Reading a mixed surface: nanobody edits against a DUF2829 domain

The target is a DUF2829 domain-containing protein from Hyphomicrobiales. The binder is a nanobody, numbered here simply by position along its chain.

Target: MITSHEAIKAVREGHRIARSGWNGKGMYVYRYDVEGFKPVLVICTASGAHQMGWVFSQDDIFSDDWEIIQ

Starting nanobody: QVQLQESGGGLVQAGGSLRLSCAASGNISSIYGMGWYRQAPGKEREFVASIEWSGSTNYADSVKGRFTISRDNAKNTVYLQMNSLKPEDTAVYYCAVLGESRGADYEPRIYWGQGTQVTVSS

Modelled complex:
Amino acid sequence: MITSHEAIKAVREGHRIARSGWNGKGMYVYRYDVEGFKPVLVICTASGAHQMGWVFSQDDIFSDDWEIIQ
Amino acid sequence: QVQLQESGGGLVQAGGSLRLSCAASGNISSIYGMGWYRQAPGKEREFVASIEWSGSTNYADSVKGRFTISRDNAKNTVYLQMNSLKPEDTAVYYCAVLGESRGADYEPRIYWGQGTQVTVSS
Repeated sequence: MITSHEAIKAVREGHRIARSGWNGKGMYVYRYDVEGFKPVLVICTASGAHQMGWVFSQDDIFSDDWEIIQ
Repeated sequence: QVQLQESGGGLVQAGGSLRLSCAASGNISSIYGMGWYRQAPGKEREFVASIEWSGSTNYADSVKGRFTISRDNAKNTVYLQMNSLKPEDTAVYYCAVLGESRGADYEPRIYWGQGTQVTVSS
């Protein structure tokens, strides 16, 4: 498990990240690039939706249960 | 799903102006941003201009100072004001929308319009 600081670095570098507290429901956050736009964070939700513009909540920022996933 | 309706293309002489419109409908709450891209015959599609729903804009260097992207949030419509047009601006112009997708293993979805022809004569 890693800090939110380490998780932010990892997702900026193109890794998928998730919190252990999401209980392995297949949720993860990743970077998506489209020419002409700033990089955007996308969450794949437990229902399988890919939602652009995901932001870290207060709880996410102050949690150290982050993981880098495949 | 998001549906796109483009309009405003046509034939214009060099130095002239055109205004393109792109109206988005459908699942509008999933729109992250909209952009304009163009493709000339025999060339790859290239970025022209973008606007995020936050209001941030971006332009390709070749159009800065001549083209202005804007939006009407009430109509979910973006516009491309194209001034000082050059023959090199001749292309099919495509509206694109960055939106939500559903389903396991699906990527985020880019919705493309059908394109509108812009022809700039010398």

The site poses a chemical problem: it is greasy and polar at once. Target strands offer Tyr30, Tyr32, Val40, Val42 and Met52, with Gly48, His50 and Gln51 close by. A neighboring target loop brings Val34, Glu35, Gly36, Phe37 and Lys38, so opposite charges sit beside an aromatic ring. A binder must cover the nonpolar parts without stranding the polar ones.

The starting nanobody meets this surface with all three binding loops (CDR1, CDR2 and CDR3) and two framework residues, Tyr37 and Phe47, which sit near the target's Glu35. Every structure here is a computer model, and every verdict on binding is likewise calculated, not measured.

Each design below changes the reference, meaning the best design so far. The first reference is the starting nanobody.

1. In CDR2, the side chain of Ser50 hydrogen-bonds to the backbone of the target's Gly36 and rests on Phe37. In CDR3, Glu100 lies against the target's Gln51. What do Ser50Gly and Glu100Phe do together?
Prediction: the design ranks about level with the reference, which stays unchanged. Gly50 loses the hydrogen bond and keeps only a slight touch on Phe37, while Phe100 reaches both His50 and Gln51. A loss at one position may offset a gain at the other.

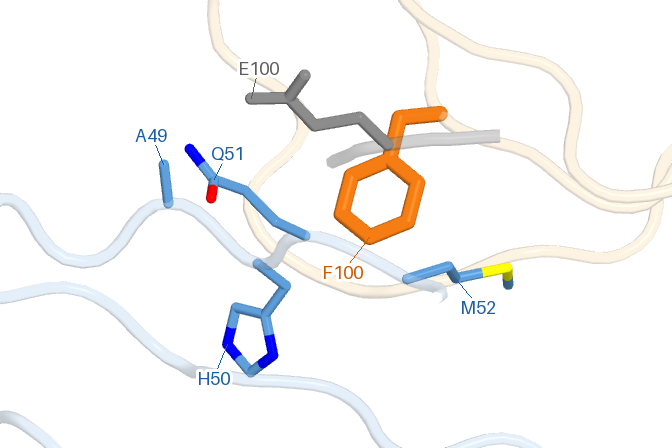
Close-up of Glu100Phe near the target's Ala49, His50, Gln51 and Met52, with the old side chain gray, the new one orange and the target blue. In every panel, a dashed line is a polar contact in that particular model; the description keeps to bonds found in a majority of the models.

2. Tyr32 in CDR1 contacts the target's Val40, Met52 and Gly53, and Ile110 in CDR3 contacts Val34. Gly35 and Ser56 lie at the edge of contact, near Phe37 and Lys38. How does the design with Tyr32Phe, Gly35Tyr, Ser56Gly and Ile110Tyr fare?
Prediction: it ranks worse, and the reference stays. The model offers no trustworthy placement, so new contacts cannot be read. Putting bulky Tyr where Gly35 was is one possible cause among four edits.

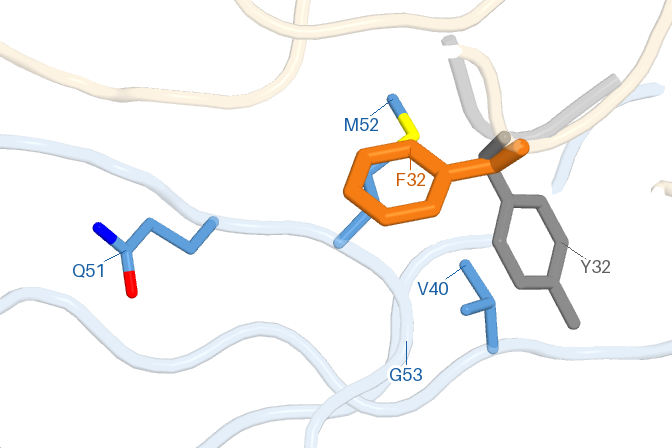
Tyr32Phe, laid onto the earlier design's pose, near the target's Val40, Gln51, Met52 and Gly53.

3. Glu100 in CDR3 again starts out against the target's Gln51. What does Glu100Ile do on its own?
Prediction: the edit is favored by the calculation, and Ile100 joins the reference. It now contacts His50, Gln51 and Met52. Nearby, Leu98 gains Tyr32, Glu107 and Pro108 gain His50, Pro108 gives up Tyr30, and Ile110 gives up Val34. A nonpolar side chain probably suits Met52 better than a charged one.

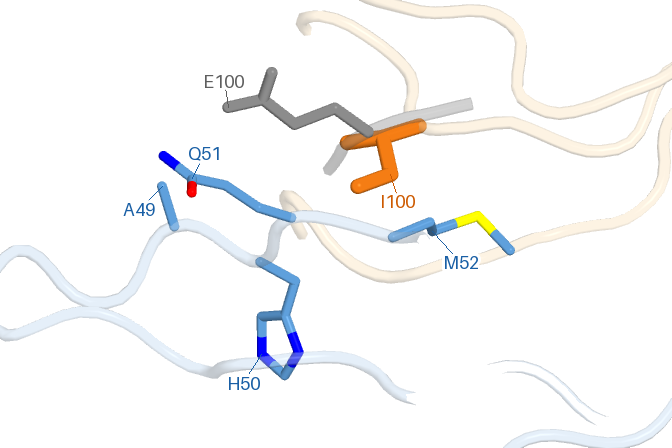
Glu100Ile near the target's Ala49, His50, Gln51 and Met52.

4. Leu98 in CDR3 sits among the target's Tyr32, Val34, Phe37 and Met52. In CDR2, Ser50 bonds to the Gly36 backbone and touches Phe37, which Glu52 also contacts; Gly33 in CDR1 only grazes that ring. What follows from Gly33Arg, Ser50Asp, Glu52Trp and Leu98Tyr?
Prediction: the design ranks far worse, and the reference stays. No reliable pose emerges. Three of the edits add bulk and two add charge at a close-fitting surface, which may be too much to accommodate, but no single edit can be blamed.

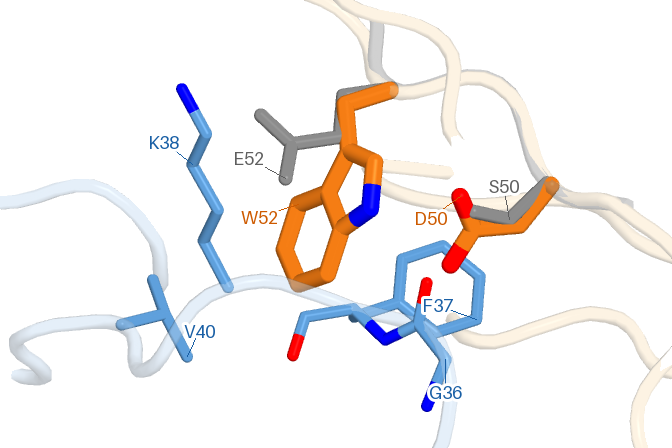
Glu52Trp and Ser50Asp, laid onto the earlier design's pose, near the target's Gly36, Phe37, Lys38 and Val40.

5. Tyr32 in CDR1 now contacts the target's Val40 and Met52, and the side chain of Asn58 in CDR2 hydrogen-bonds to the Gly36 backbone. Does the pair Tyr32Trp and Asn58Met help or hurt?
Prediction: the pair is computed to be favorable, and both edits enter the reference. Trp32 contacts Val40, Met52 and Gly53. Met58 trades the hydrogen bond for contact with Gly36 and Phe37, while Glu52 loses Phe37. Larger nonpolar surfaces likely outweigh the lost bond, though the two edits are not separated.

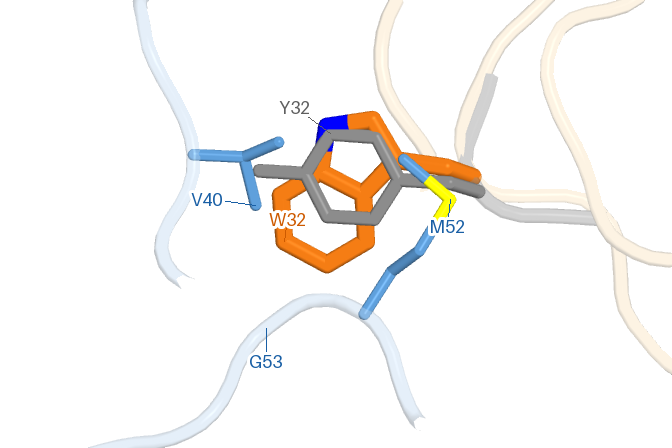
Tyr32Trp near the target's Val40, Met52 and Gly53.

6. Trp32 covers the target's Val40, Met52 and Gly53. Pro108 in CDR3 contacts Tyr32, Val42, His50 and Met52. Can both be trimmed, as Trp32Met and Pro108Ala?
Prediction: this design ranks far lower, and the reference stays. Its modelled pose is too uncertain to list contacts. Both edits shrink nonpolar side chains at the greasy strands, so lost coverage is a likely reason, with the shares unknown.

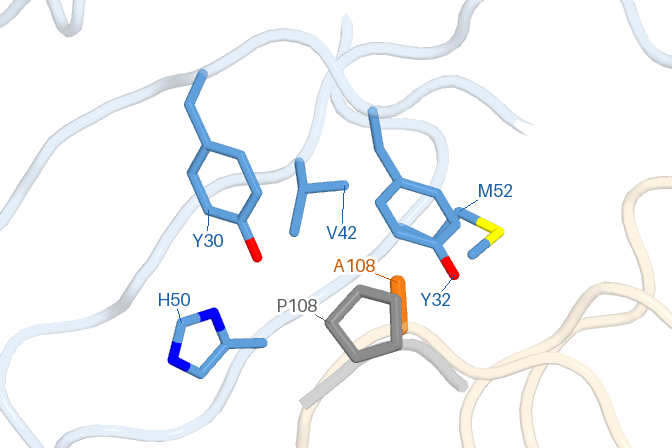
Pro108Ala near the target's Tyr30, Tyr32, Val42, His50 and Met52.

7. Trp32 holds the same three contacts, Gly33 beside it grazes the target's Phe37, and Trp53 (CDR2) and Asp105 (CDR3) have no steady contact. What do Trp32Tyr, Gly33Phe, Trp53Tyr and Asp105Glu do?
Prediction: the combination is strongly disfavored by the calculation, and the reference stays. Again the model settles on no dependable pose. A large ring replacing Gly33 could crowd the interface, but the other three edits remain possible contributors.

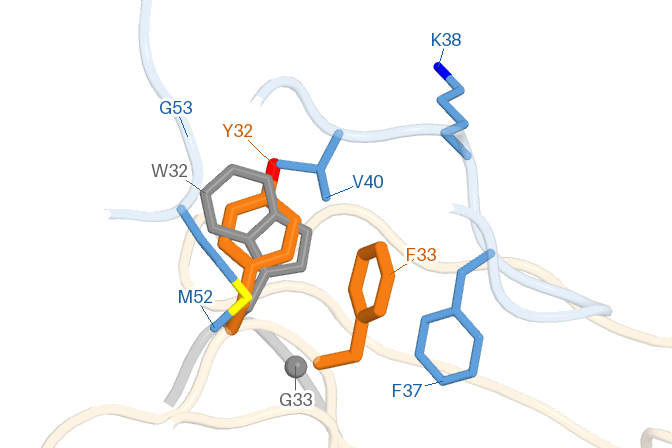
Trp32Tyr and Gly33Phe near the target's Phe37, Lys38, Val40, Met52 and Gly53.

8. Within CDR3, Tyr106 contacts the target's Ala49 and shares a backbone-to-backbone hydrogen bond with His50. Gly99 grazes Met52, while Ser101 and Ala104 touch nothing steadily. What if the loop takes Gly99Ala, Ser101Leu, Ala104Pro and Tyr106Ser?
Prediction: the design ranks better, and all four edits are carried forward. Ser106 keeps only a faint touch on His50, losing the hydrogen bond and Ala49. The other three positions are unchanged in contact, and Ile110 regains Val34. These contacts do not explain the gain.

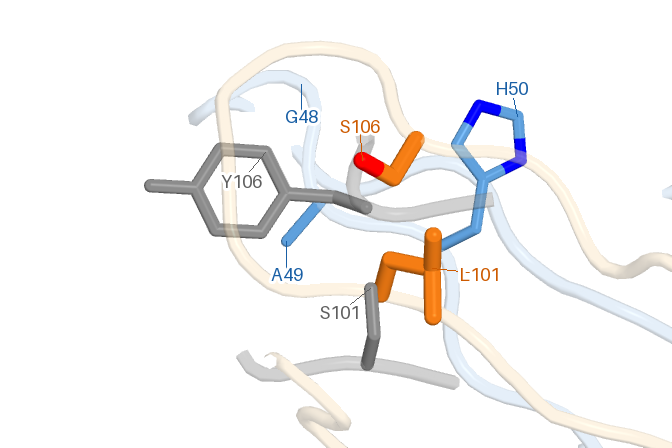
Tyr106Ser and Ser101Leu near the target's Gly48, Ala49 and His50.

9. Trp53 in CDR2 has no steady contact with the target. Does Trp53Asn, made alone, matter?
Prediction: hardly at all; the design ranks level with the reference, which keeps Trp53. Asn53 makes no steady contact either. A side chain away from the target would be expected to have little direct effect.

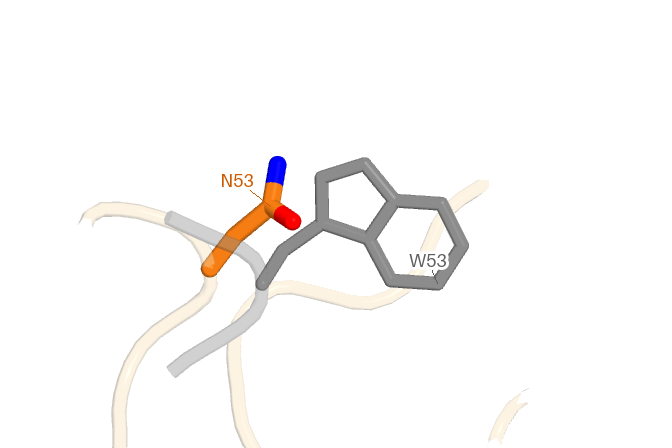
Trp53Asn, with no target residue close enough to be drawn.

10. In CDR3, Glu107 contacts the target's His50, Ile110 contacts Val34, and Asp105 lies just within reach of Gly48 and His50. How does the trio Asp105Gly, Glu107Lys and Ile110Leu rank?
Prediction: it ranks higher, and all three edits join the reference. Each new residue touches what the old one did, and Pro108 loses His50. Contacts therefore say little about the gain. The clearest chemical change is in charge, with two negative side chains gone and one positive added, but its role is untested.

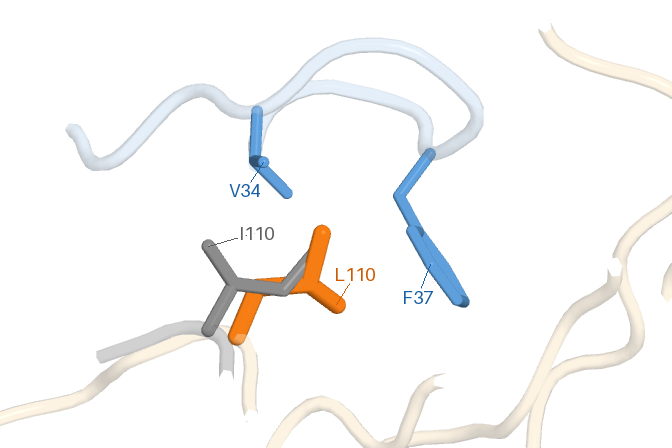
Ile110Leu near the target's Val34 and Phe37.

11. Leu98 in CDR3 contacts the target's Tyr32, Val34, Phe37 and Met52. Glu52 in CDR2 grazes Phe37 and Lys38, and Arg109 in CDR3 grazes Tyr32. What do Glu52Asp, Leu98His and Arg109Tyr bring?
Prediction: a far worse rank, so the reference stays. His98 nonetheless keeps all four neighbors, Asp52 keeps only a light touch on Lys38, and Tyr109 still grazes Tyr32. The backbone of Pro108 gains a hydrogen bond to Tyr32, while Phe47 loses Glu35. The contacts hardly account for so large a drop; a more polar ring at position 98, amid nonpolar neighbors, is one possibility.

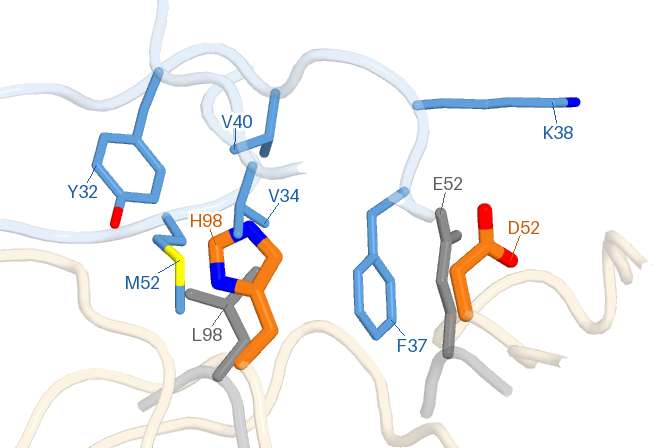
Leu98His and Glu52Asp near the target's Tyr32, Val34, Phe37, Lys38, Val40 and Met52.

12. Ser30 in CDR1 only brushes the target's Met52, and Ile51 in CDR2 only brushes Phe37. What changes with Ser30Gln and Ile51Phe?
Prediction: the pair is favored by the calculation, and both edits are carried forward. The side chain of Gln30 hydrogen-bonds to the Met52 backbone and lies against that residue. Phe51 still only brushes Phe37, but Glu52 now contacts Phe37 and Lys38 and bonds to the Lys38 backbone. Gln, longer than Ser and still polar, plausibly helps by reaching Met52, though Phe51 may contribute too.

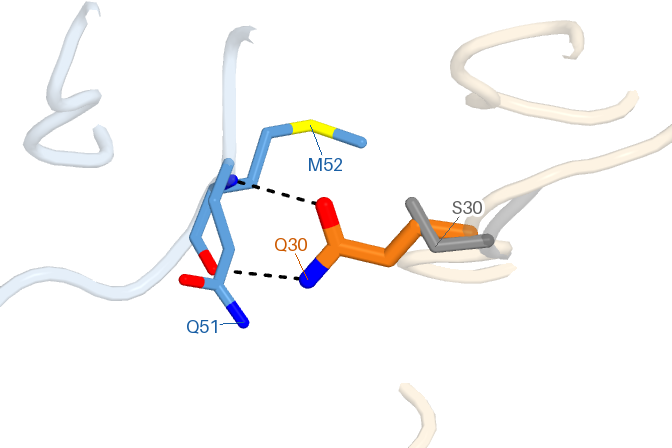
Ser30Gln near the target's Gln51 and Met52.

13. In CDR3, Ile100 contacts the target's His50, Gln51 and Met52, Pro108 contacts Tyr32, Val42 and Met52, and Gly105 grazes Gly48. Met34 in CDR1 grazes Phe37. What happens with Met34Trp, Ile100Gln, Gly105Leu and Pro108Ala?
Prediction: the design ranks far worse, and the reference stays. No pose can be trusted. Ile100Gln and Pro108Ala both reduce nonpolar character facing Met52, a plausible cause, but the two added bulky groups could matter as much.

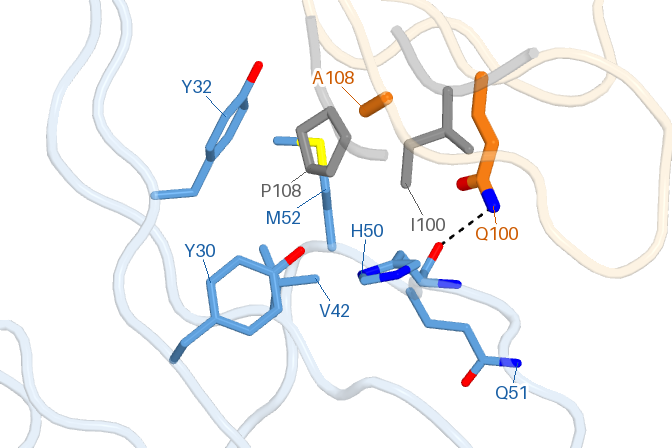
Pro108Ala and Ile100Gln near the target's Tyr30, Tyr32, Val42, His50, Gln51 and Met52.

14. Ile100 still covers the target's His50, Gln51 and Met52, Leu110 contacts Val34, and Ser56 in CDR2 hydrogen-bonds with Lys38. How do Ser56Asn, Ile100Arg and Leu110Phe score as a set?
Prediction: the set is computed to be unfavorable, and the reference stays. The Arg100 side chain bonds to the His50 backbone but gives up Gln51 and Met52. Phe110 adds Phe37, and Ser106 gains a backbone-to-backbone bond with His50. Asn56 loses its bond to Lys38, Glu52 loses its packing there, and Leu98 loses Phe37. Swapping a nonpolar side chain for a charged one beside Met52 probably contributes.

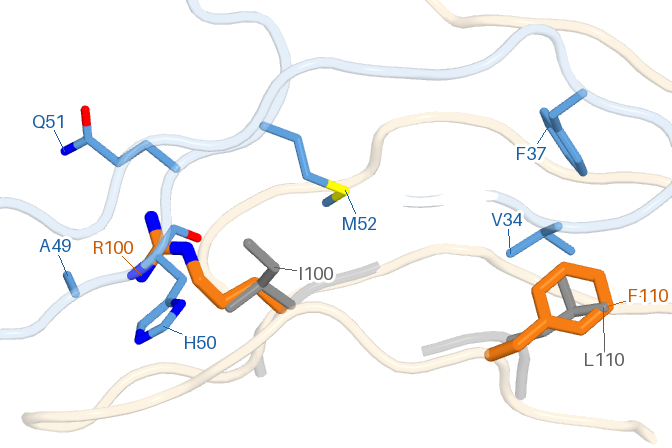
Ile100Arg and Leu110Phe near the target's Val34, Phe37, Ala49, His50, Gln51 and Met52.

15. Gln30 in CDR1 bonds to the backbone of the target's Met52 and lies against it, Gly33 grazes Phe37, and Lys107 in CDR3 contacts His50. What do Gln30Arg, Gly33Leu and Lys107Thr do?
Prediction: they rank far lower together, and the reference stays. The pose is not dependable enough to show new contacts. Added bulk at Gly33 is a reasonable suspect, but the edits at Gln30 and Lys107 also replace contacting residues.

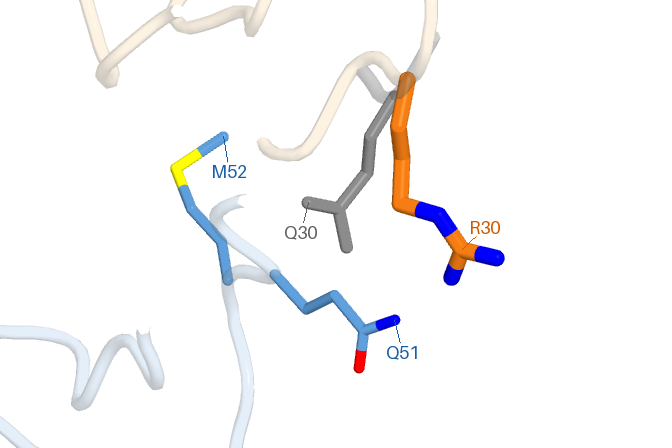
Gln30Arg near the target's Gln51 and Met52.

16. Ala99 and Gly105, both in CDR3, lie at the edge of contact with the target's Met52 and Gly48. What is the effect of Ala99Asp with Gly105Leu?
Prediction: strongly unfavorable, so the reference stays. Asp99 and Leu105 touch the same residues as lightly as before, yet Gln30 loses both its bond to and its packing on Met52, and Ile100 loses His50. A charge near Met52 or extra bulk near Gly48 might disturb these neighbors; the design cannot say which.

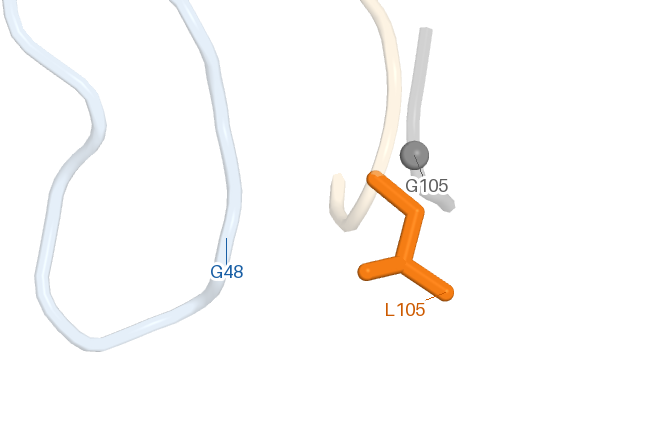
Gly105Leu near the target's Gly48.

17. Ser50 in CDR2 bonds through its side chain to the Gly36 backbone and rests on the target's Phe37. What does Ser50Arg do alone?
Prediction: the edit ranks far worse, and the reference stays. Arg50 keeps both contacts, but Phe47 loses Glu35, Glu52 loses its packing on Lys38, and Ser56 loses its bond to Lys38. A large, charged side chain in a small residue's place likely disturbs its neighbors.

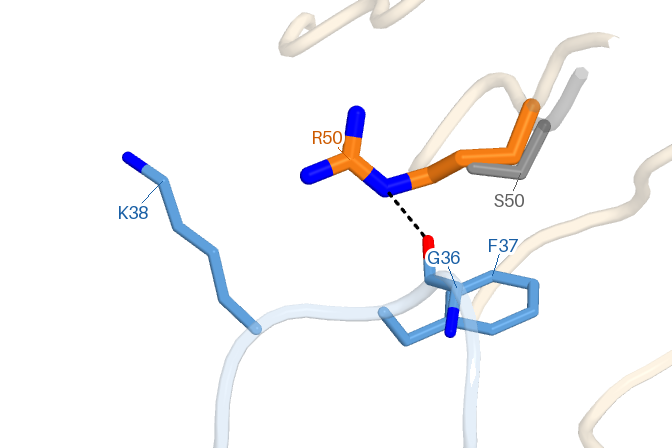
Ser50Arg near the target's Gly36, Phe37 and Lys38.

The overall best is therefore the reference left by design 12, predicted to rank far better than the starting nanobody, with a confidently modelled interface.

Final nanobody: QVQLQESGGGLVQAGGSLRLSCAASGNISQIWGMGWYRQAPGKEREFVASFEWSGSTMYADSVKGRFTISRDNAKNTVYLQMNSLKPEDTAVYYCAVLAILRGPGSKPRLYWGQGTQVTVSS

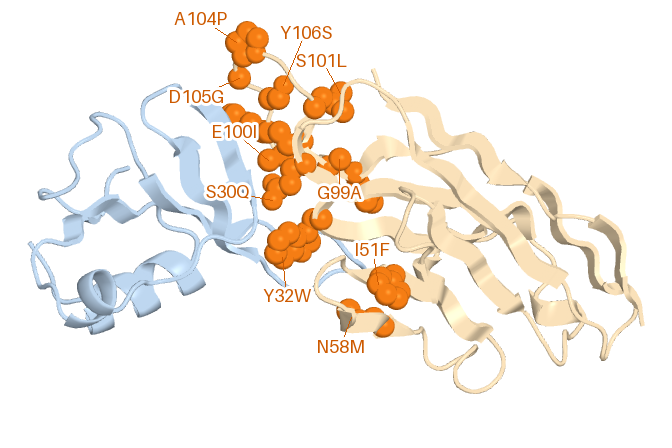
The whole final complex, with the target pale blue, the binder pale orange, and side chains that differ from the start shown as orange spheres.

What this target wants from a binder

The predictions favor nonpolar side chains over the target's greasy strands. Position 100 is the clearest case: Ile alone improves on Glu, while Gln and Arg appear only in lower-ranking sets. Trp32, Leu98 and Pro108 cover the same region, and every set replacing them from the final design's residues ranks far worse, though none isolates them. Leu110 suits Val34, while sets with Tyr or Phe there rank worse.

Around the target's loop, the predictions favor a small, polar Ser50 that bonds to Gly36. Arg there is strongly disfavored on its own; Gly is tolerated in a pair. Met58 adds nonpolar contact with Gly36 and Phe37, while Glu52 and Ser56 answer Lys38. At the edge, Gln30 offers both a hydrogen bond and contact at Met52, and Lys107 meets His50.

What to avoid, more tentatively, is bulk at Gly33 and Gly105, since each set that adds it ranks far worse, and charge at position 99. Position 53 appears free to vary, at least to Asn. Finally, kept contacts are no guarantee: Arg50 holds its own while its neighbors lose theirs, so an edit is best judged by the whole interface.